# A nanobody against a Novosphingobium PepSY domain

A lone proline, leading into a short loop between two strands, marked the binding site on this PepSY domain-containing protein from Novosphingobium. Two alanines and a methionine followed it, with acidic residues and arginines nearby.

Target sequence, possibly one domain of the protein: MVLALSVGGTAALPARAEAQNGEQGQVRKERRAGNILSSRQIEKIVLPRMSGMQYIGPEYDPAAMAYRLKFIENGKVYYVDVDARTGRIIGQSH

Starting nanobody: QVQLQESGGGLVQAGGSLRLSCAASGNISRIYSIGWYRQAPGKEREFVAAIRRNGYTRYADSVKGRFTISRDNAKNTVYLQMNSLKPEDTAVYYCASLFGDYWGQGTQVTVSS

Backbone model:
């Protein structure tokens, strides 16, 4: 159920198919427990800051309890990582 | 750039213990979370345990109560203490950062019955 994609390093790129199915199940389990905000709530926080970029969707990391919101501009991928428990931005590309 | 290096794997009898280490180097300010994952031959990789920068931990149900993840900030190292090992814990163990941005090369753990 782990979602992992490694880019630019020496690490092997892991498969994402299992993680994507488990990702949605983990989000639903965490929301039922009251542990995390929904992806819609996170999107409401972040998307207004990223106007002008094409939003291509969220990704959830259950180990870190974090969302990664992904965007494309001029063929480049950007992302914003958000703490799923608090909605606080914890990292971004560049 | 961040590099992650696992160590501490080996062969151990069922019921035994091992401690794995994941040492981080490079631009470690970019590491919010370190997780341990494992993959047995012919099986999909699975989550084991994770620790966030603030100390919050998570465990897979299959290891809860037997494994403990911890962090030594002075050494930039995350540990996985594995107790009461079972043959089904046999796998290559990897550490990885948030969203798999950085992965270690893996360390083999083999638990004989």

All structures and binding changes were computed by a prediction model, and none was measured at the bench. Numbering runs sequentially along each chain rather than by an antibody scheme, and residues belong to the nanobody unless marked as the target's. Each candidate was made from, and compared with, the best design so far, called the incumbent.

## CDR3 and the target's strands

The first candidate swapped F to R at position 99 in CDR3. The phenylalanine had rested against target E59, Y60, D61, A66, Y67, R68 and D81, and its backbone had hydrogen-bonded to target D61. Predicted binding was sharply reduced, and the swap was dropped. No reliable pose emerged, but the acidic neighbours probably could not compensate arginine for the loss of a flat, nonpolar ring.

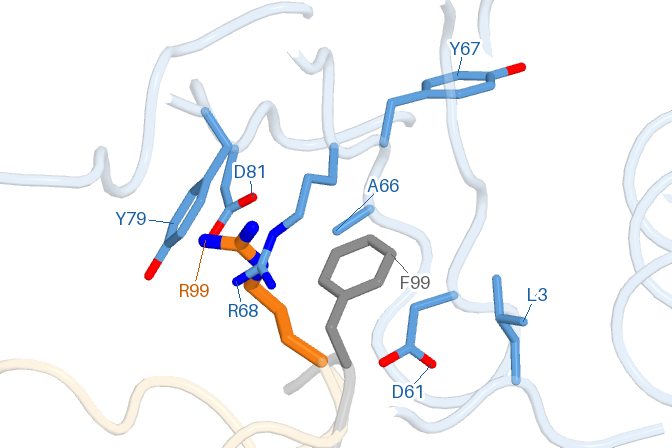
F to R at position 99, overlaid on the earlier pose, with the old side chain gray, the new one orange and target residues including D61, R68 and D81 blue. The close-ups each come from a single predicted structure, whose polar contacts are dashed; the description keeps to bonds found in a majority of the models.

## CDR1, CDR2 and the alanine loop

Next came Y to V at position 32 in CDR1, with A to F at position 50 in CDR2. Y32 had hydrogen-bonded to target D83 and leaned on target I90, while A50 had met target A63. Predicted binding was essentially unchanged, so the incumbent stayed. In a shifted pose, V32 only grazed target I90 and G91, while F50 covered target A63 and A64. Gains there, and new hydrogen bonds from R52 and R58 to the target backbone, may have offset the losses.

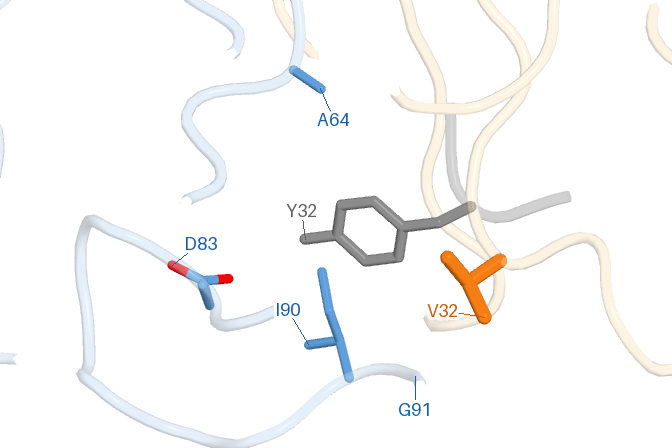
Y to V at position 32, with target A64, D83, I90 and G91.

Swapping R to S at position 52 replaced a CDR2 arginine that touched target A64 and formed a salt bridge with target D83, close to the like charge of target R85. The candidate ranked lower and was set aside. Its pose was uncertain, though serine was plausibly too small and polar to cover this part of the loop.

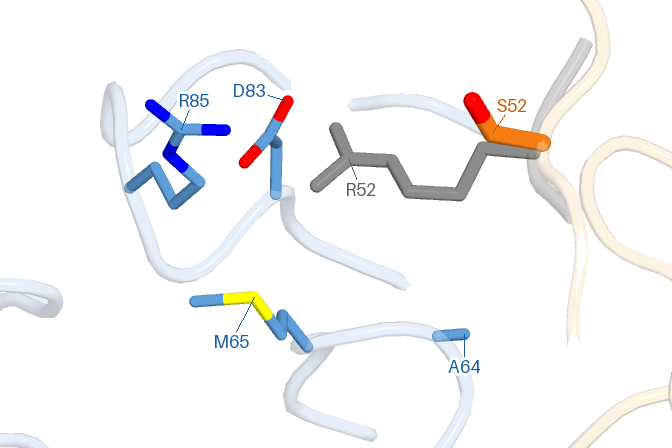
R to S at position 52, overlaid on the earlier pose beside target A64, D83 and R85.

Another candidate combined Y to W at position 32 with Y to K at position 102 in CDR3. Y32 had engaged target D83 and I90, whereas Y102 had no lasting contact. Predicted affinity rose, and this became the incumbent. W32 lay against target D83 and I90 and hydrogen-bonded to the backbone of target A64, while a shift in pose loosened L98. K102 also lacked a steady partner, so the broad indole ring and its NH donor were the likelier cause, although neither swap was tested alone.

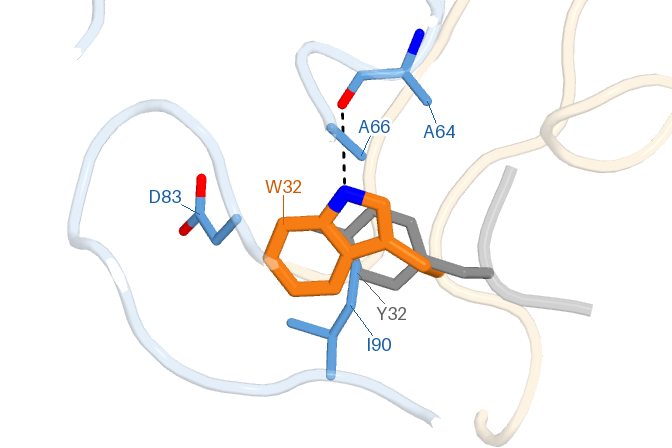
Y to W at position 32, with target A64, A66, D83 and I90.

## CDR3 and its neighbours around target D61

The swap of L to A at position 98 shortened a CDR3 side chain that by now only brushed target D61, A64, D81 and I90. The modelled interaction got stronger, and A98 was carried forward. Alanine made only faint contact with target D61 and A64, but the pose moved: W32 gained packing on target A64, F99 left target Y60, and D101 approached the like charge of target D81. Removing poorly used bulk may have let the neighbouring rings settle.

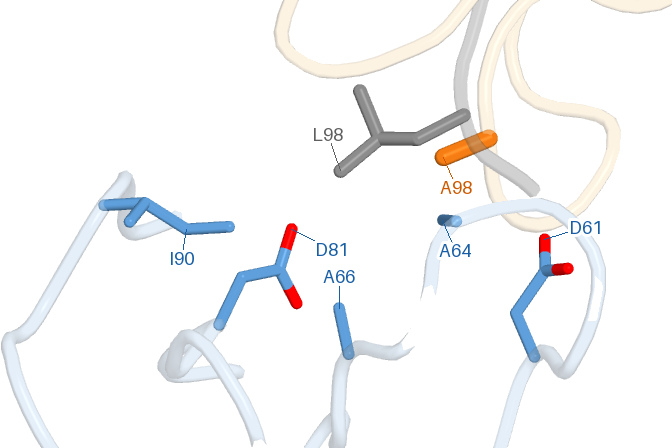
L to A at position 98, with target D61, A64, D81 and I90.

F to L at position 99 was then paired with G to K at position 100. The ring had spanned the target's strands, and the glycine had no consistent contact. This candidate ranked far lower and was not kept. With no dependable pose to inspect, either lost aromatic packing or lost glycine flexibility could have been responsible.

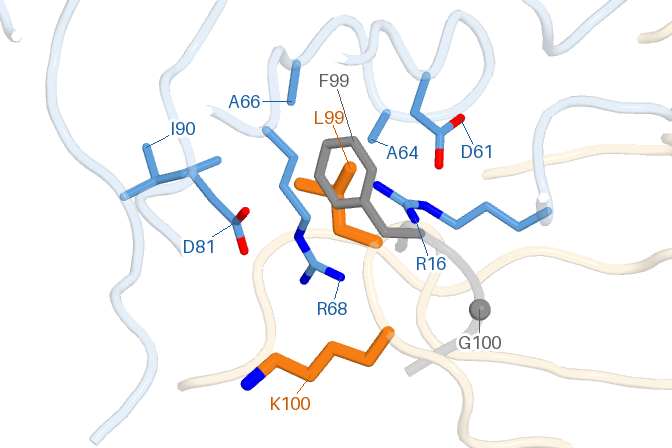
F to L at position 99 and G to K at position 100, with target D61, A66, R68 and D81.

The next swaps were W to V at position 32 and F to Y at position 99. W32 had contacted target A64, D83 and I90, while F99 had sat among target D61, R68 and their neighbours. Predicted affinity fell steeply, leaving the incumbent in place. The nanobody could not be placed with confidence. Valine lacked the indole's reach and hydrogen bond, and the tyrosine hydroxyl may have found no room.

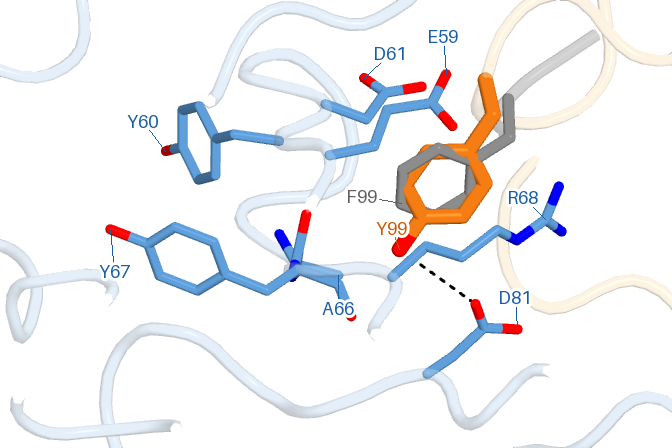
F to Y at position 99, with target E59, D61, Y67, R68 and D81.

## The target's helix, loop and adjoining strands

R to K at position 58 in CDR2 was tried alongside F to Y at position 99. R58 had formed a salt bridge with E30 in the target's helix, hydrogen-bonded to the backbone of target P62 and touched target A63; F99 had covered the strands. The modelled interaction got much weaker, and both swaps were discarded. No trustworthy pose resulted. Tyrosine had now appeared in two large losses, which cast suspicion on it without isolating it.

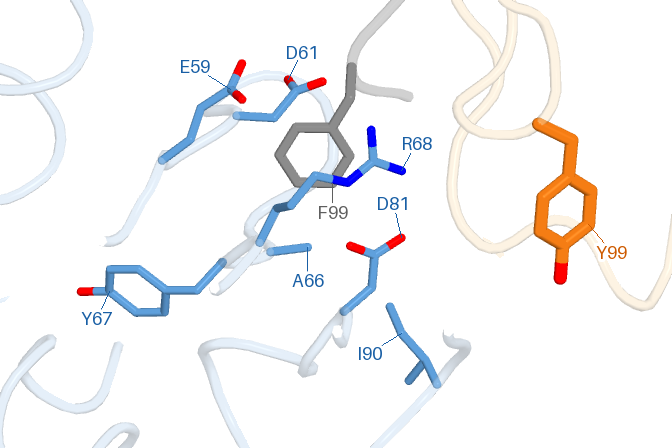
F to Y at position 99, overlaid on the earlier pose near target D61, A66, R68 and D81.

A further candidate carried S to R at position 33 in CDR1 and R to F at position 58. S33 had sat against target A64, and R58 had linked the target's helix and loop. Predicted binding was greatly reduced, and the incumbent held. The pose was unresolved, but arginine may have crowded the loop, and phenylalanine could supply neither of R58's polar bonds.

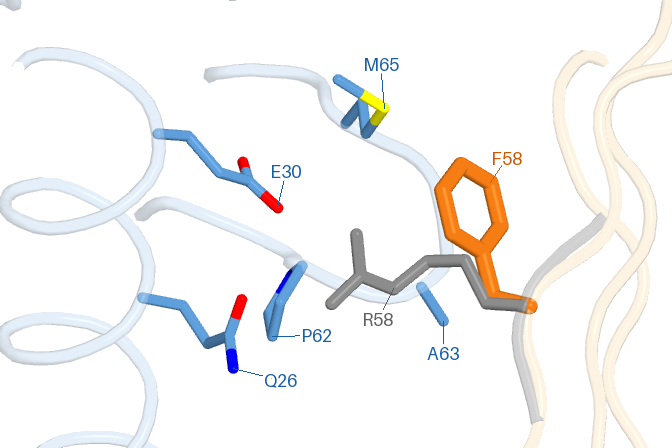
R to F at position 58, overlaid on the earlier pose near target E30, P62 and A63.

R to M at position 52 came with F to L at position 99. R52 had lain on target A64 and M65 while pairing with target D83, and F99 had its usual strand contacts. The pair was expected to hurt badly and went no further. There was no convincing pose, though the recurring losses whenever F99 changed pointed toward that swap.

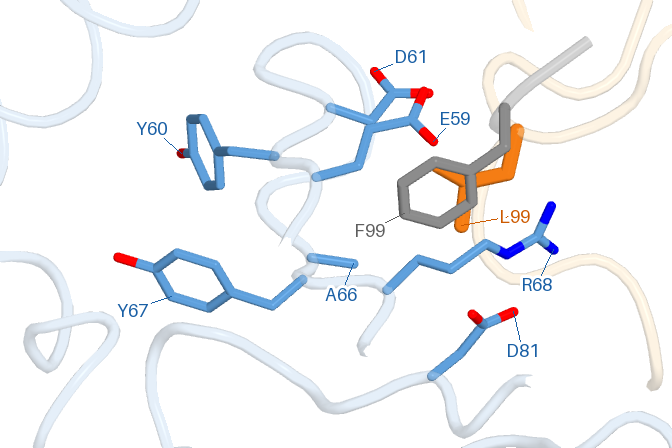
F to L at position 99, overlaid on the earlier pose near target D61, Y67, R68 and D81.

Then came W to R at position 32 and A to L at position 98. The tryptophan had bridged target A64, D83 and I90, while the alanine had skimmed target D61 and A64. The candidate ranked far below the incumbent and yielded no secure pose. Leucine had already fared worse than alanine here, and losing the indole probably added to the cost.

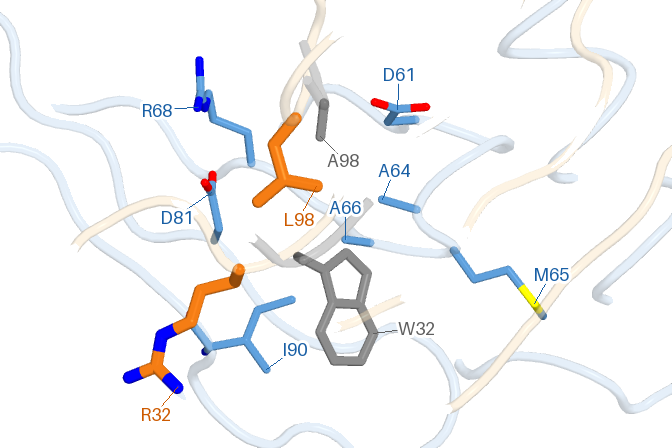
W to R at position 32 and A to L at position 98, with target D61, A64, D81 and I90.

## CDR2 between target E30 and R85

A to P at position 50 accompanied R to K at position 58. Both old residues had touched target A63, and R58 had also bonded to target E30 and P62. Predicted affinity fell a long way, and neither swap was retained. Yet P50 still met target A63, and K58 kept both polar bonds. Only the packing of position 58 on target A63 and of R52 on target A64 disappeared, so the contacts explained little of the drop. Proline may have strained the nanobody's strand.

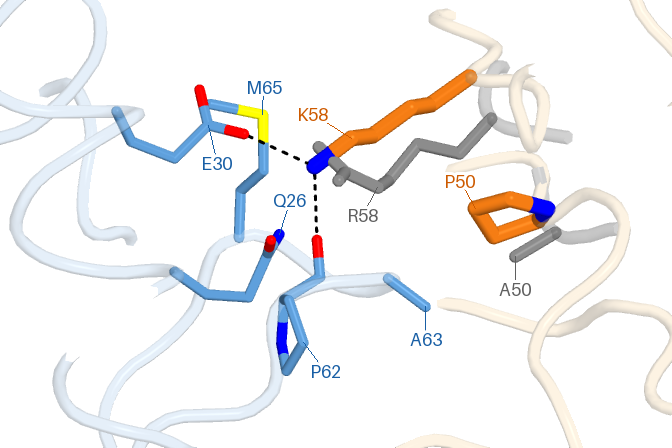
R to K at position 58 and A to P at position 50, with target E30, P62 and A63.

The following candidate swapped R to L at position 52 and Y to S at position 56. R52 had contacted target A64, M65 and D83 near target R85, and Y56 had leaned on target M65. Predicted binding improved, making this the incumbent. L52 kept the packing on target A64 and M65 without the salt bridge, and S56 hydrogen-bonded to target R85. Relief of charge repulsion, the new bond, or both could account for the gain.

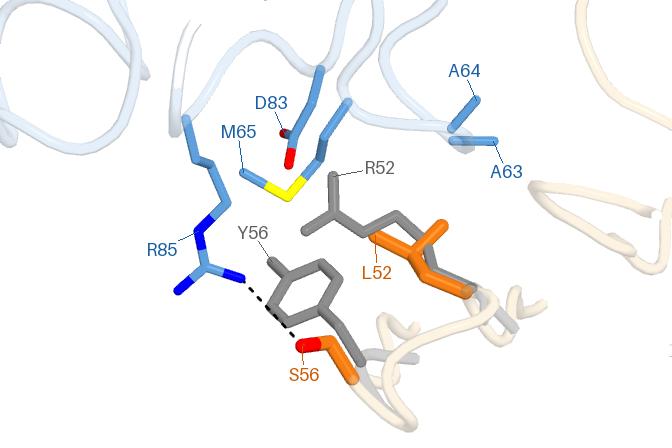
R to L at position 52 and Y to S at position 56, with target A64, M65, D83 and R85.

L to F at position 52 was combined with R to T at position 58. L52 had covered target A64 and M65, and R58 had reached target E30, P62 and M65. The modelled interaction weakened, so the incumbent remained. F52 preserved the leucine's contacts, but T58 merely grazed target A63, suggesting that the lost salt bridge and hydrogen bond mattered most.

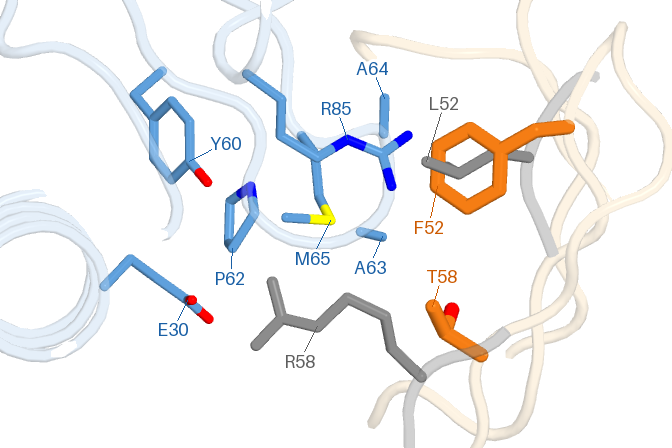
L to F at position 52 and R to T at position 58, with target E30, P62, A63, A64 and M65.

Two charges were reversed together, R to E at position 53 and R to E at position 58. R53 had only brushed target I90, whereas R58 had paired with target E30. This candidate ranked much lower and was dropped. No clear pose formed, and repulsion between E58 and target E30 was a plausible cause.

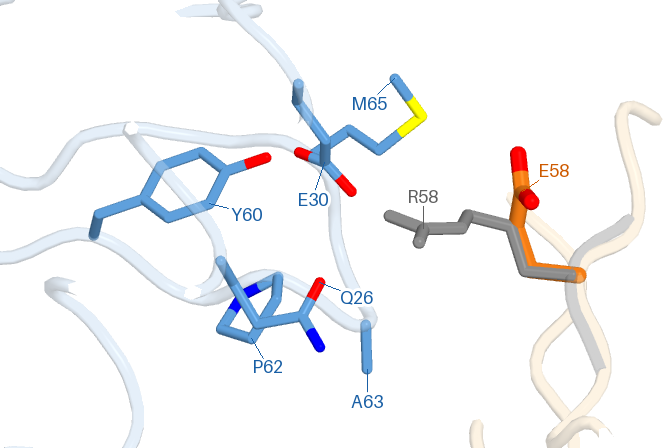
R to E at position 58, overlaid on the earlier pose near target Q26, E30 and P62.

## The patch around target I90

W to R at position 32 was joined by R to L at position 53. W32 had engaged target A64, D83 and I90, with R53 at the fringe of that patch. Predicted binding was heavily reduced, and the incumbent stood. R32 scarcely reached target I90 and formed no salt bridge with target D83, while L53 had no stable contact. Losing the indole's packing and hydrogen bond seemed the likelier explanation.

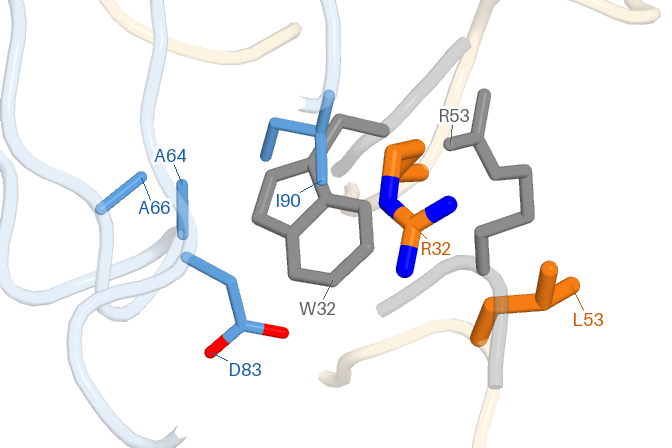
W to R at position 32 and R to L at position 53, with target A64, A66, D83 and I90.

## The whole interface

The best design carried Y to W at position 32, R to L at position 52, Y to S at position 56, L to A at position 98 and Y to K at position 102. It ranked far higher than the start, with a confidently predicted interface.

Final nanobody: QVQLQESGGGLVQAGGSLRLSCAASGNISRIWSIGWYRQAPGKEREFVAAILRNGSTRYADSVKGRFTISRDNAKNTVYLQMNSLKPEDTAVYYCASAFGDKWGQGTQVTVSS

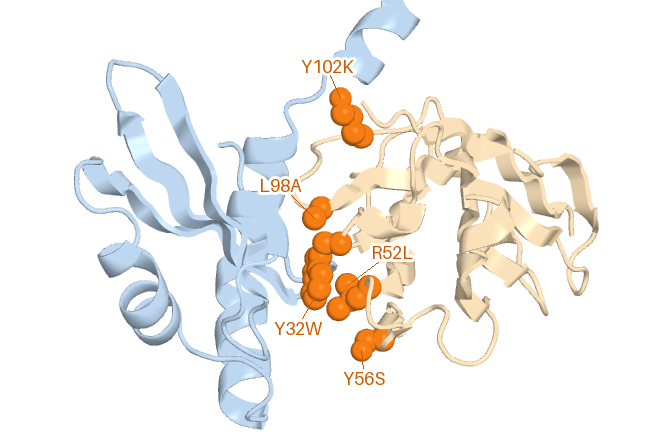
The final complex, with the target pale blue, the nanobody pale orange and side chains that differ from the start as orange spheres.

The predictions favored an interface carried by three side chains: phenylalanine at 99 across the target's strands, tryptophan at 32 against target A64, D83 and I90, and arginine at 58 reaching target E30 and the backbone of target P62. Of these positions, only 99 was changed alone. Around them, the preferred pattern was a small residue at 98 and a nonpolar leucine at 52, paired with serine at 56 to bond with target R85. S33, F47 and A50 lined the target's alanine loop, and D101 kept a salt bridge with target R68.

The predictions argued against replacing F99 or R58, even with similar residues, and against serine at 52. Arginine at 32 or 33 and proline at 50 were also suspect, though seen only in paired swaps. Despite the site's acidic residues, every candidate that introduced an arginine ranked far lower, so close packing appeared a better guide than charge alone.